The starting design was a nanobody (VHH) modelled against a transposase from Cyanobacteriota, sitting across target helices and neighbouring loops with all three CDRs. Nothing was measured in a lab: both the structures and the effects of mutations were computed predictions.

Target sequence: MVAAQKNTIASQVETLARLYLEGNPAEISDEAIAQMCDWLMGEFQQLPLNLQFSDYMRYDNPKQMFADIERGHLWVSADSYDGSIYPNPIYGFIFLAMHDYDHYLTGSDFTLEGEIAAYNAAAKRAPSLTIQKILYSEIVLRSAAHLFLGHAPNPKVVFP

Starting nanobody: QLQLVESGGGLVQAGGSMRLSCAASGTISNFYVGWHRQAPGKQRELVARISSSFTFYDDSVKGRFTISRDNTKNTVYLQMNSLKVEDTAVYYCAAIDDNNLWGPFTKYDYWGQGTQVTVSS

Structure prediction before any mutation:
């Protein structure tokens, strides 16, 4: 006899997905967006990677991605991101590359727990509370919504 | 592996009602289950999704459609009221195992073959 067991991670996914999906888009000043973009460019300059863009996901699992990173290379999938808050889509691609590298540095997979670990690493480097809040929405809330829906949600930033 | 079979589609006049059923081959209590639809020439879109604690609806169907589930029958329903010609589509049932939430690296959707809903004016 198998009793239904509520997974603590699944419960967290549902709670966070609701916050994102039902939340109103945050009002983010042009100054804060510019600060985010400047910070991302600095993060990009620190990445020890040759980046290539792809129309589709090139990795079957995090181990393949991590092995590619160890060789100094990373595929960034364009179909998984629509960075609506940025004035130029290059910043969205830089964010994805930085985010994937944080998974590598922390050894985290792309479960909700792994996304939280990657968020904590990025947030520790962030220069302001506003950037930390953007990162939380982009990494933790959006990922929870993705896990719940089975596909990427419509892009927005939500400050819960 | 979970298998999903949709039923209940057919022809209905605008303003009418119809209920779709999605029968699962096993226990669905640990799954997020949802309905998607694809109209001719359009991309497939999420209509509604249900878990134990959260129900989500696309804005185009809020107030008209209700998703529900019966864990004892391993079945998810979509009650469609006030149907419009724009609701004409093939409706697909899909599920995500909430124990296997691994983001973009794994295929975590299970899909049925679909059932046609046609709304005539």
């Amino acid at each position: 006899m198998v009793a239904a067991q509520k997974n603590t991670i699944a419960s967290q996914v549902e709670t966070l997905a609701r916050l994102y999906l039902e939340g109103n888009p945050a009002e983010i000043s042009d100054e804060a967006i510019a600060q985010m973009c400047d910070w991302l460019m600095g993060e990009f300059q620190q990445l020890p990677l040759n980046l290539q863009f792809s129309d589709y996901m090139r990795y079957d699992n995090p181990k393949q991605m991590f092995a590619d990173i160890e060789r100094g290379h990373l595929w960034v999938s364009a179909d998984s991101y629509d960075g609506s808050i940025y004035p130029n889509p290059i910043y969205g691609f830089i964010f994805l590359a930085m985010h994937d590298y944080d998974h590598y540095l922390t050894g985290s997979d792309f479960t909700l727990e792994g996304e939280i670990a990657a968020y904590n690493a990025a947030a520790k480097r962030a220069p302001s509370l506003t950037i930390q809040k953007i990162l939380y929405s982009e990494i933790v809330l959006r990922s929870a919504a993705h896990l719940f829906l089975g596909h990427a949600p419509n892009p927005k930033v939500v400050f819960p | 592996q979970l298998q999903l079979v949709e039923s209940g589609g057919g022809l209905v006049q605008a303003g009418g009602s119809m209920r779709l059923s999605c029968a699962a081959s096993g226990t669905i209590s640990n799954f997020y289950v949802g309905w998607h639809r694809q109209a001719p020439g359009k991309q497939r879109e999420l209509v509604a999704r249900i878990s134990s604690s959260f129900t989500f609806y696309d804005d185009s169907v809020k107030g008209r459609f209700t998703i529900s589930r019966d864990n004892t029958k391993n079945t998810v329903y979509l009650q469609m009221n006030s149907l419009k010609v724009e609701d004409t589509a093939v409706y697909y049932c899909a599920a995500i195992d909430d124990n296997n939430l691994w983001g973009p690296f794994t295929k975590y959707d299970y899909w049925g073959q679909g059932t046609q809903v046609t709304v005539s004016s």

Numbering ran sequentially along each chain, with no antibody scheme. In CDR1, Y32 lay against target V13, E14 and F148. In CDR2, S51 and S53 hydrogen bonded to target E14, while R49, F54 and F56 covered a patch around target L21, F148 and L149. CDR3 reached the target's loops, with P104 against M57 and F110, and F105 along Y59 to P62. Each variant was made from, and compared with, the best design so far, called the baseline.

L101T in CDR3 was predicted to be harmful. The leucine had rested on target V13 and L147, and with threonine the nanobody could not be placed with confidence. A shorter, more polar side chain probably covered this hydrophobic pair less well.

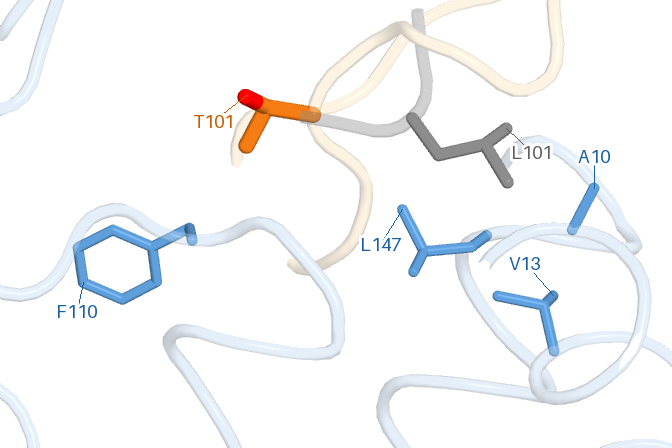
L101T laid onto the earlier pose, with the old side chain gray, the new one orange and target A10, V13, F110 and L147 blue. The close-ups each come from a single predicted structure, whose polar contacts are dashed; the discussion ignores those that don't recur across predictions.

P104I+Y108S gave a predicted loss. In CDR3, P104 had touched target M57 and F110, and Y108 had lain over target G150. The variant had no reliable pose. Losing the proline's rigidity or the tyrosine's flat ring could each have mattered, but the two effects were not separated.

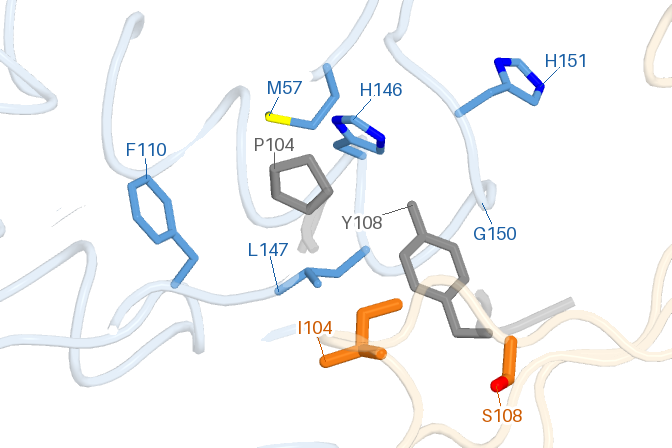
P104I+Y108S laid onto the earlier pose, near target M57, F110 and G150.

F54D+F56Y in CDR2 was predicted to be harmful. F54 had packed against target R18, L21, E22 and F148, and F56 against L21 and L149, whereas the variant's position was uncertain. Tyrosine keeps an aromatic ring, so the harsher chemical change was aspartate, which would put a negative charge beside hydrophobic residues and target E22.

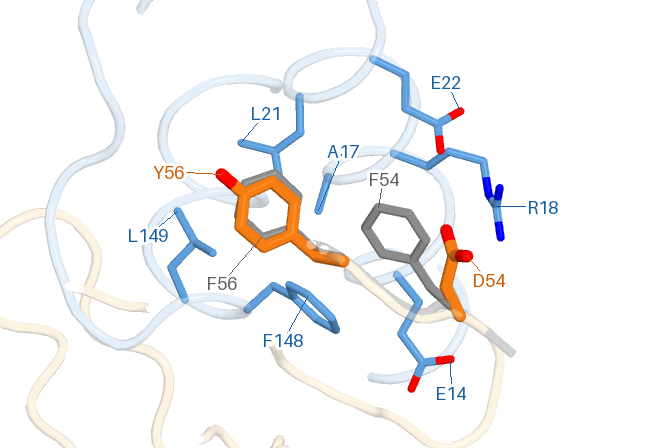
F54D+F56Y laid onto the earlier pose, near target R18, L21, E22, F148 and L149.

N30H+Y32F in CDR1 brought a predicted gain and became the baseline. Without its hydroxyl, residue 32 gave up hydrogen bonds to target E14 and the A10 backbone, but kept its packing and added target L147. N30 had only grazed target Q5, and H30 made no lasting contact. Elsewhere, binder S52 gained a hydrogen bond to E14, binder D98 no longer sat near that like charge, and binder N99 lost its bond to target N7. The hydroxyl seemed dispensable, though neither mutation could be credited alone.

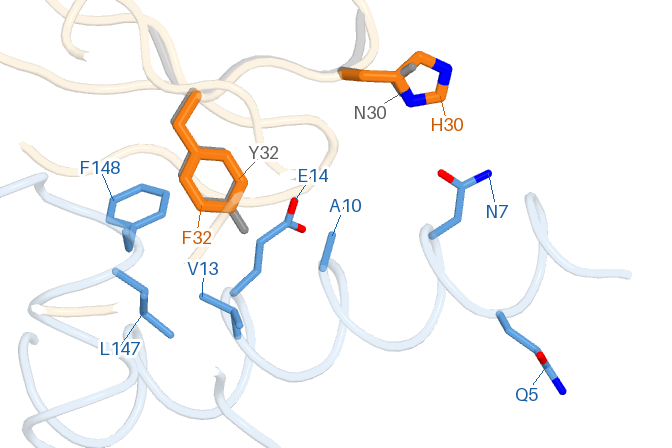
N30H+Y32F with target Q5, A10, V13, E14, L147 and F148.

For F54D+W102Q, the predicted loss was large. The mutations removed the ring lying on target R18, L21, E22 and F148, along with a CDR3 tryptophan lying on target D109 and T111. No trustworthy pose emerged, as in the earlier variant carrying F54D, which cast suspicion on the aspartate.

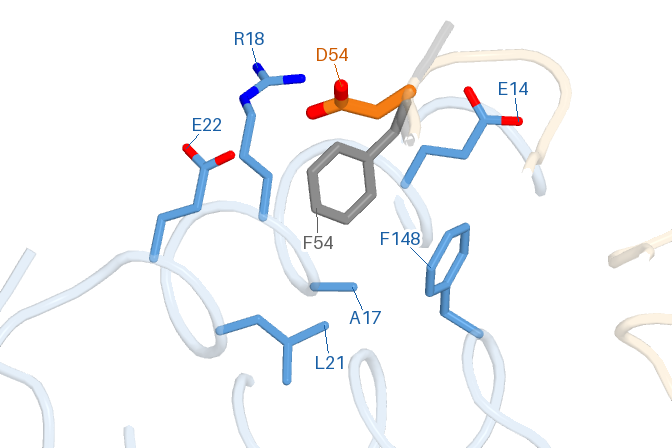
F54D laid onto the earlier pose, among target R18, L21, E22 and F148.

W102Q alone was predicted to be harmless, and the baseline stayed unchanged. Glutamine lost the packing on target T111 but stayed against D109, hydrogen bonding to it and to the F110 backbone. Polar contacts apparently made up for the missing ring, pointing to F54D as the main cause of the preceding loss.

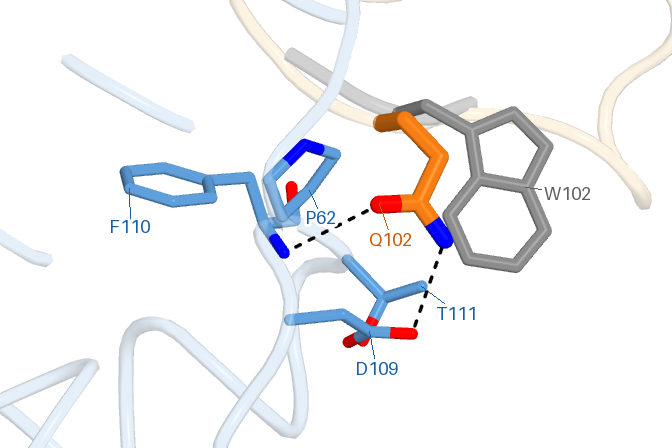
W102Q beside target D109, F110 and T111.

F56Y alone was predicted to be helpful and joined the baseline. Both rings lay against target L21 and L149, so the contacts did not explain the gain. The result did suggest that F54D had been the damaging half of F54D+F56Y.

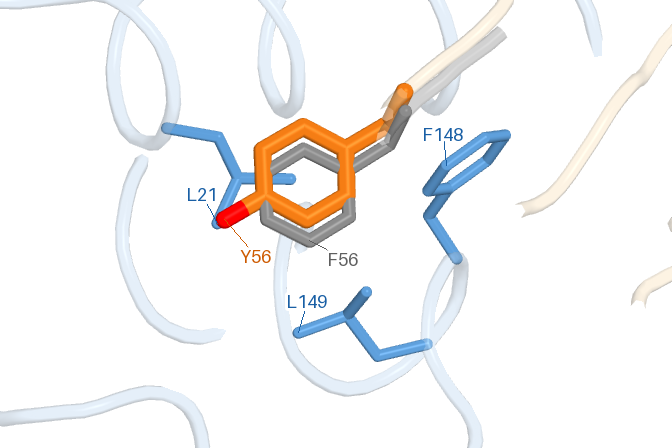
F56Y beside target L21, F148 and L149.

S29I in CDR1 produced a large predicted loss. Neither serine nor isoleucine touched the target consistently, and the only new contact was between binder F54 and target A17. The interface offered no explanation, although a bulky, branched residue might have disturbed the loop's own shape.

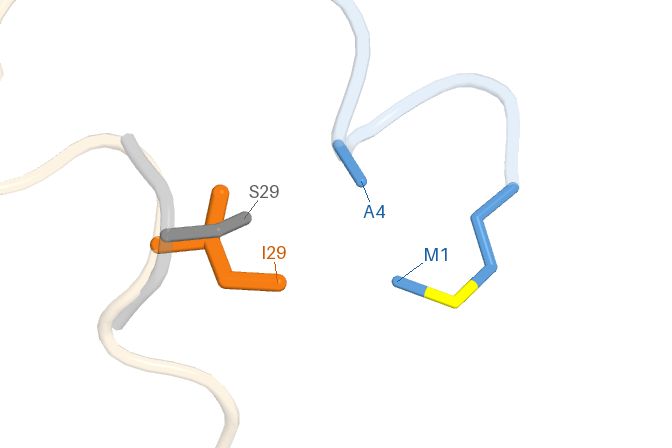
S29I with target M1 and A4.

F32Y+R49H was predicted to be very harmful. F32 had sat on target V13, E14 and F148, and R49 on F148 and L149, but the variant could not be positioned reliably. Since the starting design had accommodated Y32, histidine was the likelier problem, perhaps because it lacks arginine's reach.

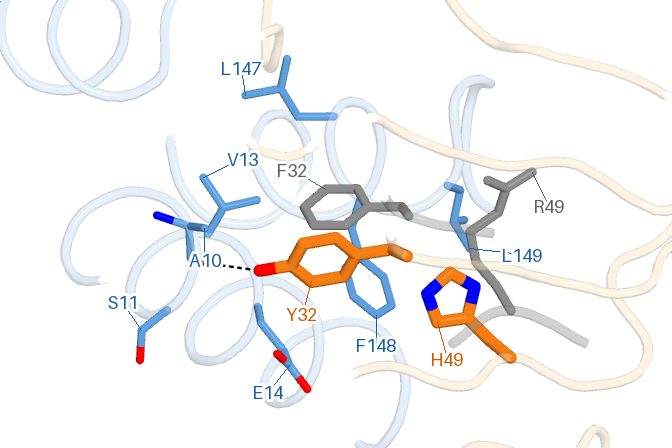
F32Y+R49H with target V13, E14, F148 and L149.

S51G+W102N produced a large predicted gain, and both mutations entered the baseline. S51 had hydrogen bonded to target E14, which glycine only brushed, but the backbones of binder S52 and S53 now bonded to that glutamate. Glycine may have let CDR2 settle around it. In CDR3, N102 exchanged the tryptophan's packing on target D109 and T111 for packing on F110 and hydrogen bonds to the F110 and T111 backbone, a natural role for a small amide. Framework L46 also reached target H151. Neither mutation's share was isolated.

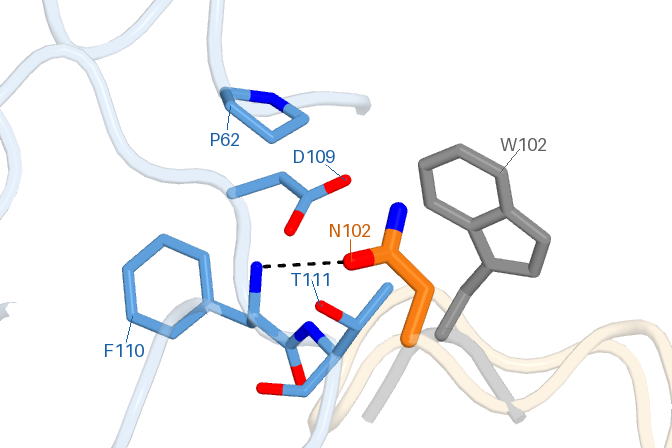
W102N beside target D109, F110 and T111.

I96F+N99G in CDR3 came out as a predicted loss. I96 had skimmed target L147 to G150, and phenylalanine packed on G150, while residue 99 had no stable contact in either form. Binder N102 also gained packing on target D109. These added contacts did not account for the loss, which may have arisen within the loop itself.

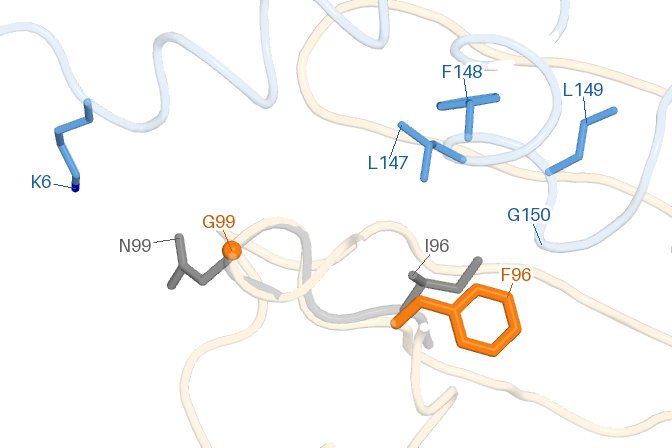
I96F+N99G with target K6 and L147 to G150.

F54Y was predicted to be harmless, but was not carried forward. The ring stayed on target R18 and F148, and the backbone kept its hydrogen bond to E14. Tyrosine left target L21, packed on E14 and E22, and hydrogen bonded to E22, apparently an even trade of hydrophobic contact for polar contact.

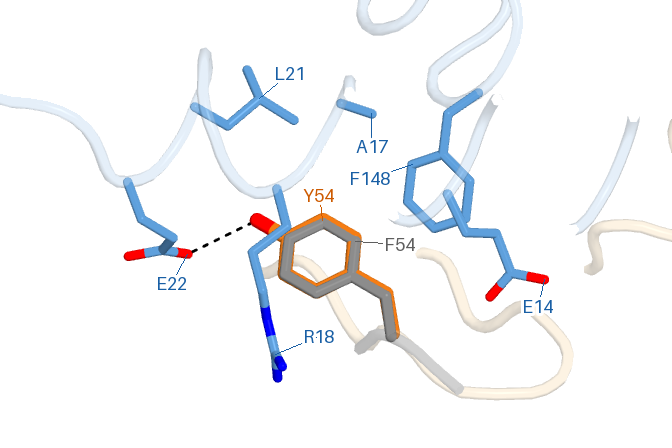
F54Y among target E14, R18, L21, E22 and F148.

With F32Y+N99S, the predicted effect was neutral and the baseline stood. Tyrosine covered target V13, E14 and F148 just as phenylalanine had, and S99 made only glancing contact with target K6. The site seemed to have room for either ring.

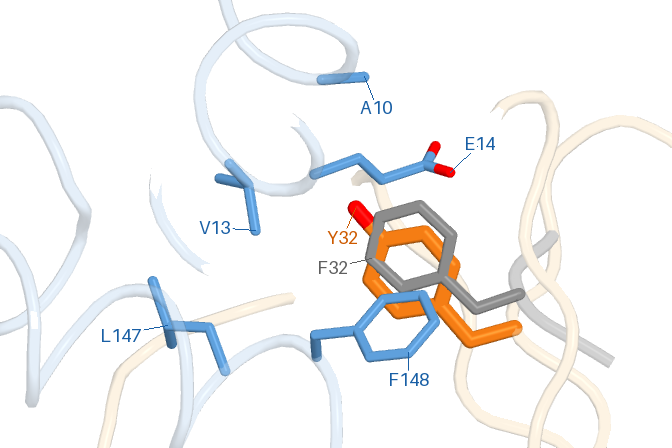
F32Y beside target V13, E14 and F148.

F54I+Y56L was predicted to be strongly harmful. I54 kept the backbone bond to target E14 but left L21 and F148, lying on E14, T15 and R18. Residue 56 moved from target L149 to R18, L21, E22 and F148, roughly the former site of F54. Binder S53 lost a hydrogen bond to E14, F32 shifted from E14 toward target A10 and L147, and L46 lost target H151. The two aromatic rings had probably kept CDR2 in register.

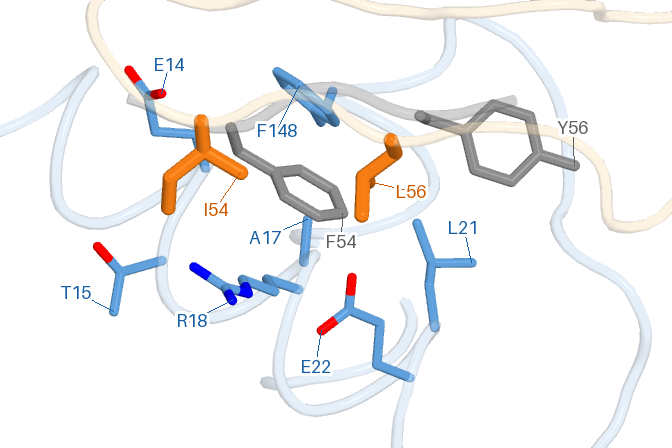
F54I+Y56L with target E14, T15, R18, L21, E22 and F148.

R49E+N102K led to a large predicted loss. R49 had lain along target F148 and L149 and bonded to the L149 backbone, while N102 had bonded to the backbone of target F110 and T111. The variant had no dependable pose. Glutamate cannot donate hydrogen bonds as arginine does, and lysine is a long, charged substitute for an amide, so either could have been responsible.

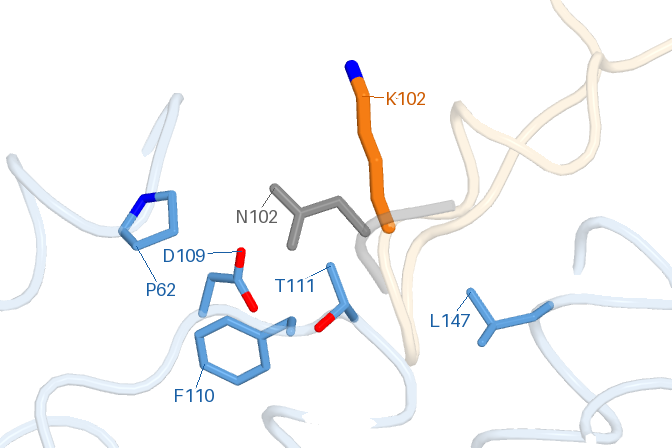
N102K laid onto the earlier pose, near target D109, F110 and T111.

F32Y+N99G was predicted to be harmless and left the baseline in place. Y32 kept the ring's packing and added a hydrogen bond to the target A10 backbone, with no evident benefit, while G99 just brushed target K6. Tolerance of glycine here made I96F the likelier source of the I96F+N99G loss.

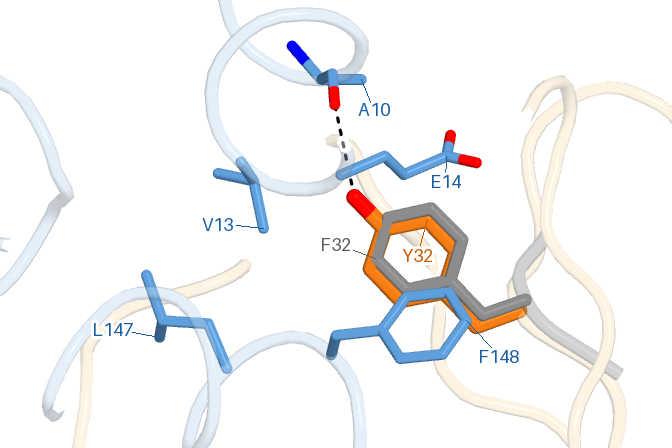
F32Y with target A10, V13, E14 and F148.

F32Y+F54L registered a predicted loss. Leucine held on to target E14, R18 and F148 and reached A17, but lost L21. Binder Y32 and L101 both came away from target V13, and L46 from target L149. As F32Y had been tolerated alongside mutations at position 99, removing the ring at 54 was the more plausible cause.

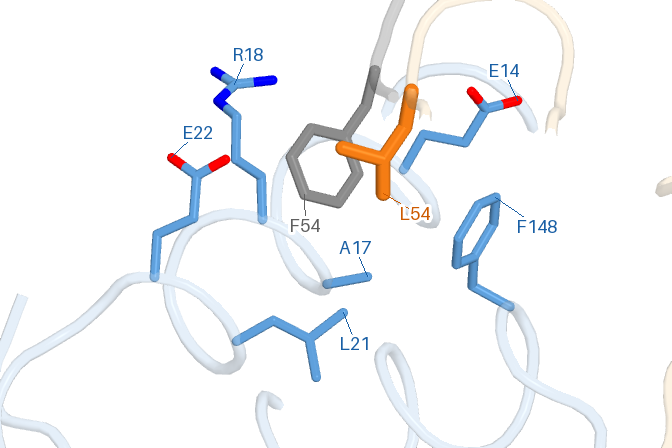
F54L among target E14, A17, R18, L21 and F148.

G51W+F54Q was predicted to be very harmful. G51 had sat just within reach of target E14 and F148, and F54 had covered R18, L21 and F148. The variant's placement was unresolved. Tryptophan may have crowded the loop around E14, and glutamine removed an aromatic surface, but their effects could not be told apart.

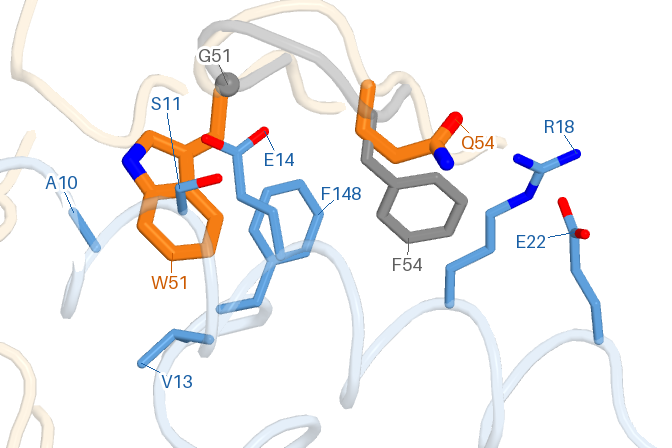
G51W+F54Q laid onto the earlier pose, near target E14, R18 and F148.

The best design overall carried N30H+Y32F+S51G+F56Y+W102N. It was a large predicted gain over the start, with a confidently modelled interface.

Final nanobody: QLQLVESGGGLVQAGGSMRLSCAASGTISHFFVGWHRQAPGKQRELVARIGSSFTYYDDSVKGRFTISRDNTKNTVYLQMNSLKVEDTAVYYCAAIDDNNLNGPFTKYDYWGQGTQVTVSS

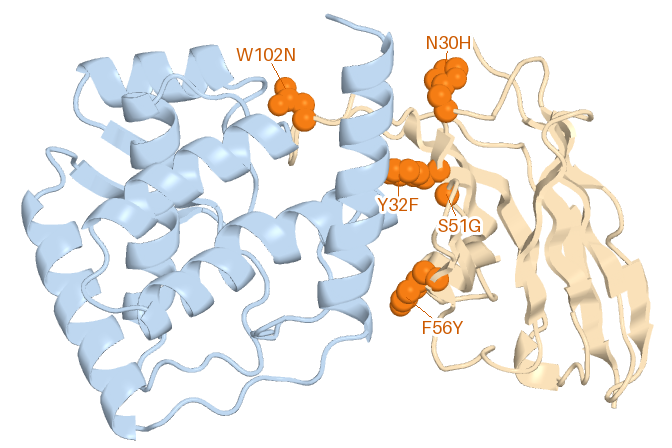
The whole final complex, with the target pale blue, the binder pale orange and side chains that differ from the start as orange spheres.

On the target's helices, the predictions favored aromatic side chains at binder positions 32, 54 and 56. Phenylalanine or tyrosine served at 32, over target V13, E14 and F148, and at 54, over R18 and F148, while tyrosine was preferred at 56, beside L149. Target E14 was held by hydrogen bonds from binder residues 52 to 54, with glycine at 51 in the best design, and binder R49 spanned target F148 and L149. In CDR3, the favored arrangement had leucine at 101 against target V13 and L147, a small amide at 102 against the F110 and T111 backbone, and the rings of P104, F105 and Y108 on the target's loops.

The predictions argued most consistently against a non-aromatic residue at binder position 54, although each such mutation came with a partner. They also disfavored L101T and S29I individually, the latter despite having no steady target contact. Replacing R49, adding bulk at 51 or 96, and introducing Y56L, N102K or P104I+Y108S looked best avoided too, on the weaker evidence of paired mutations.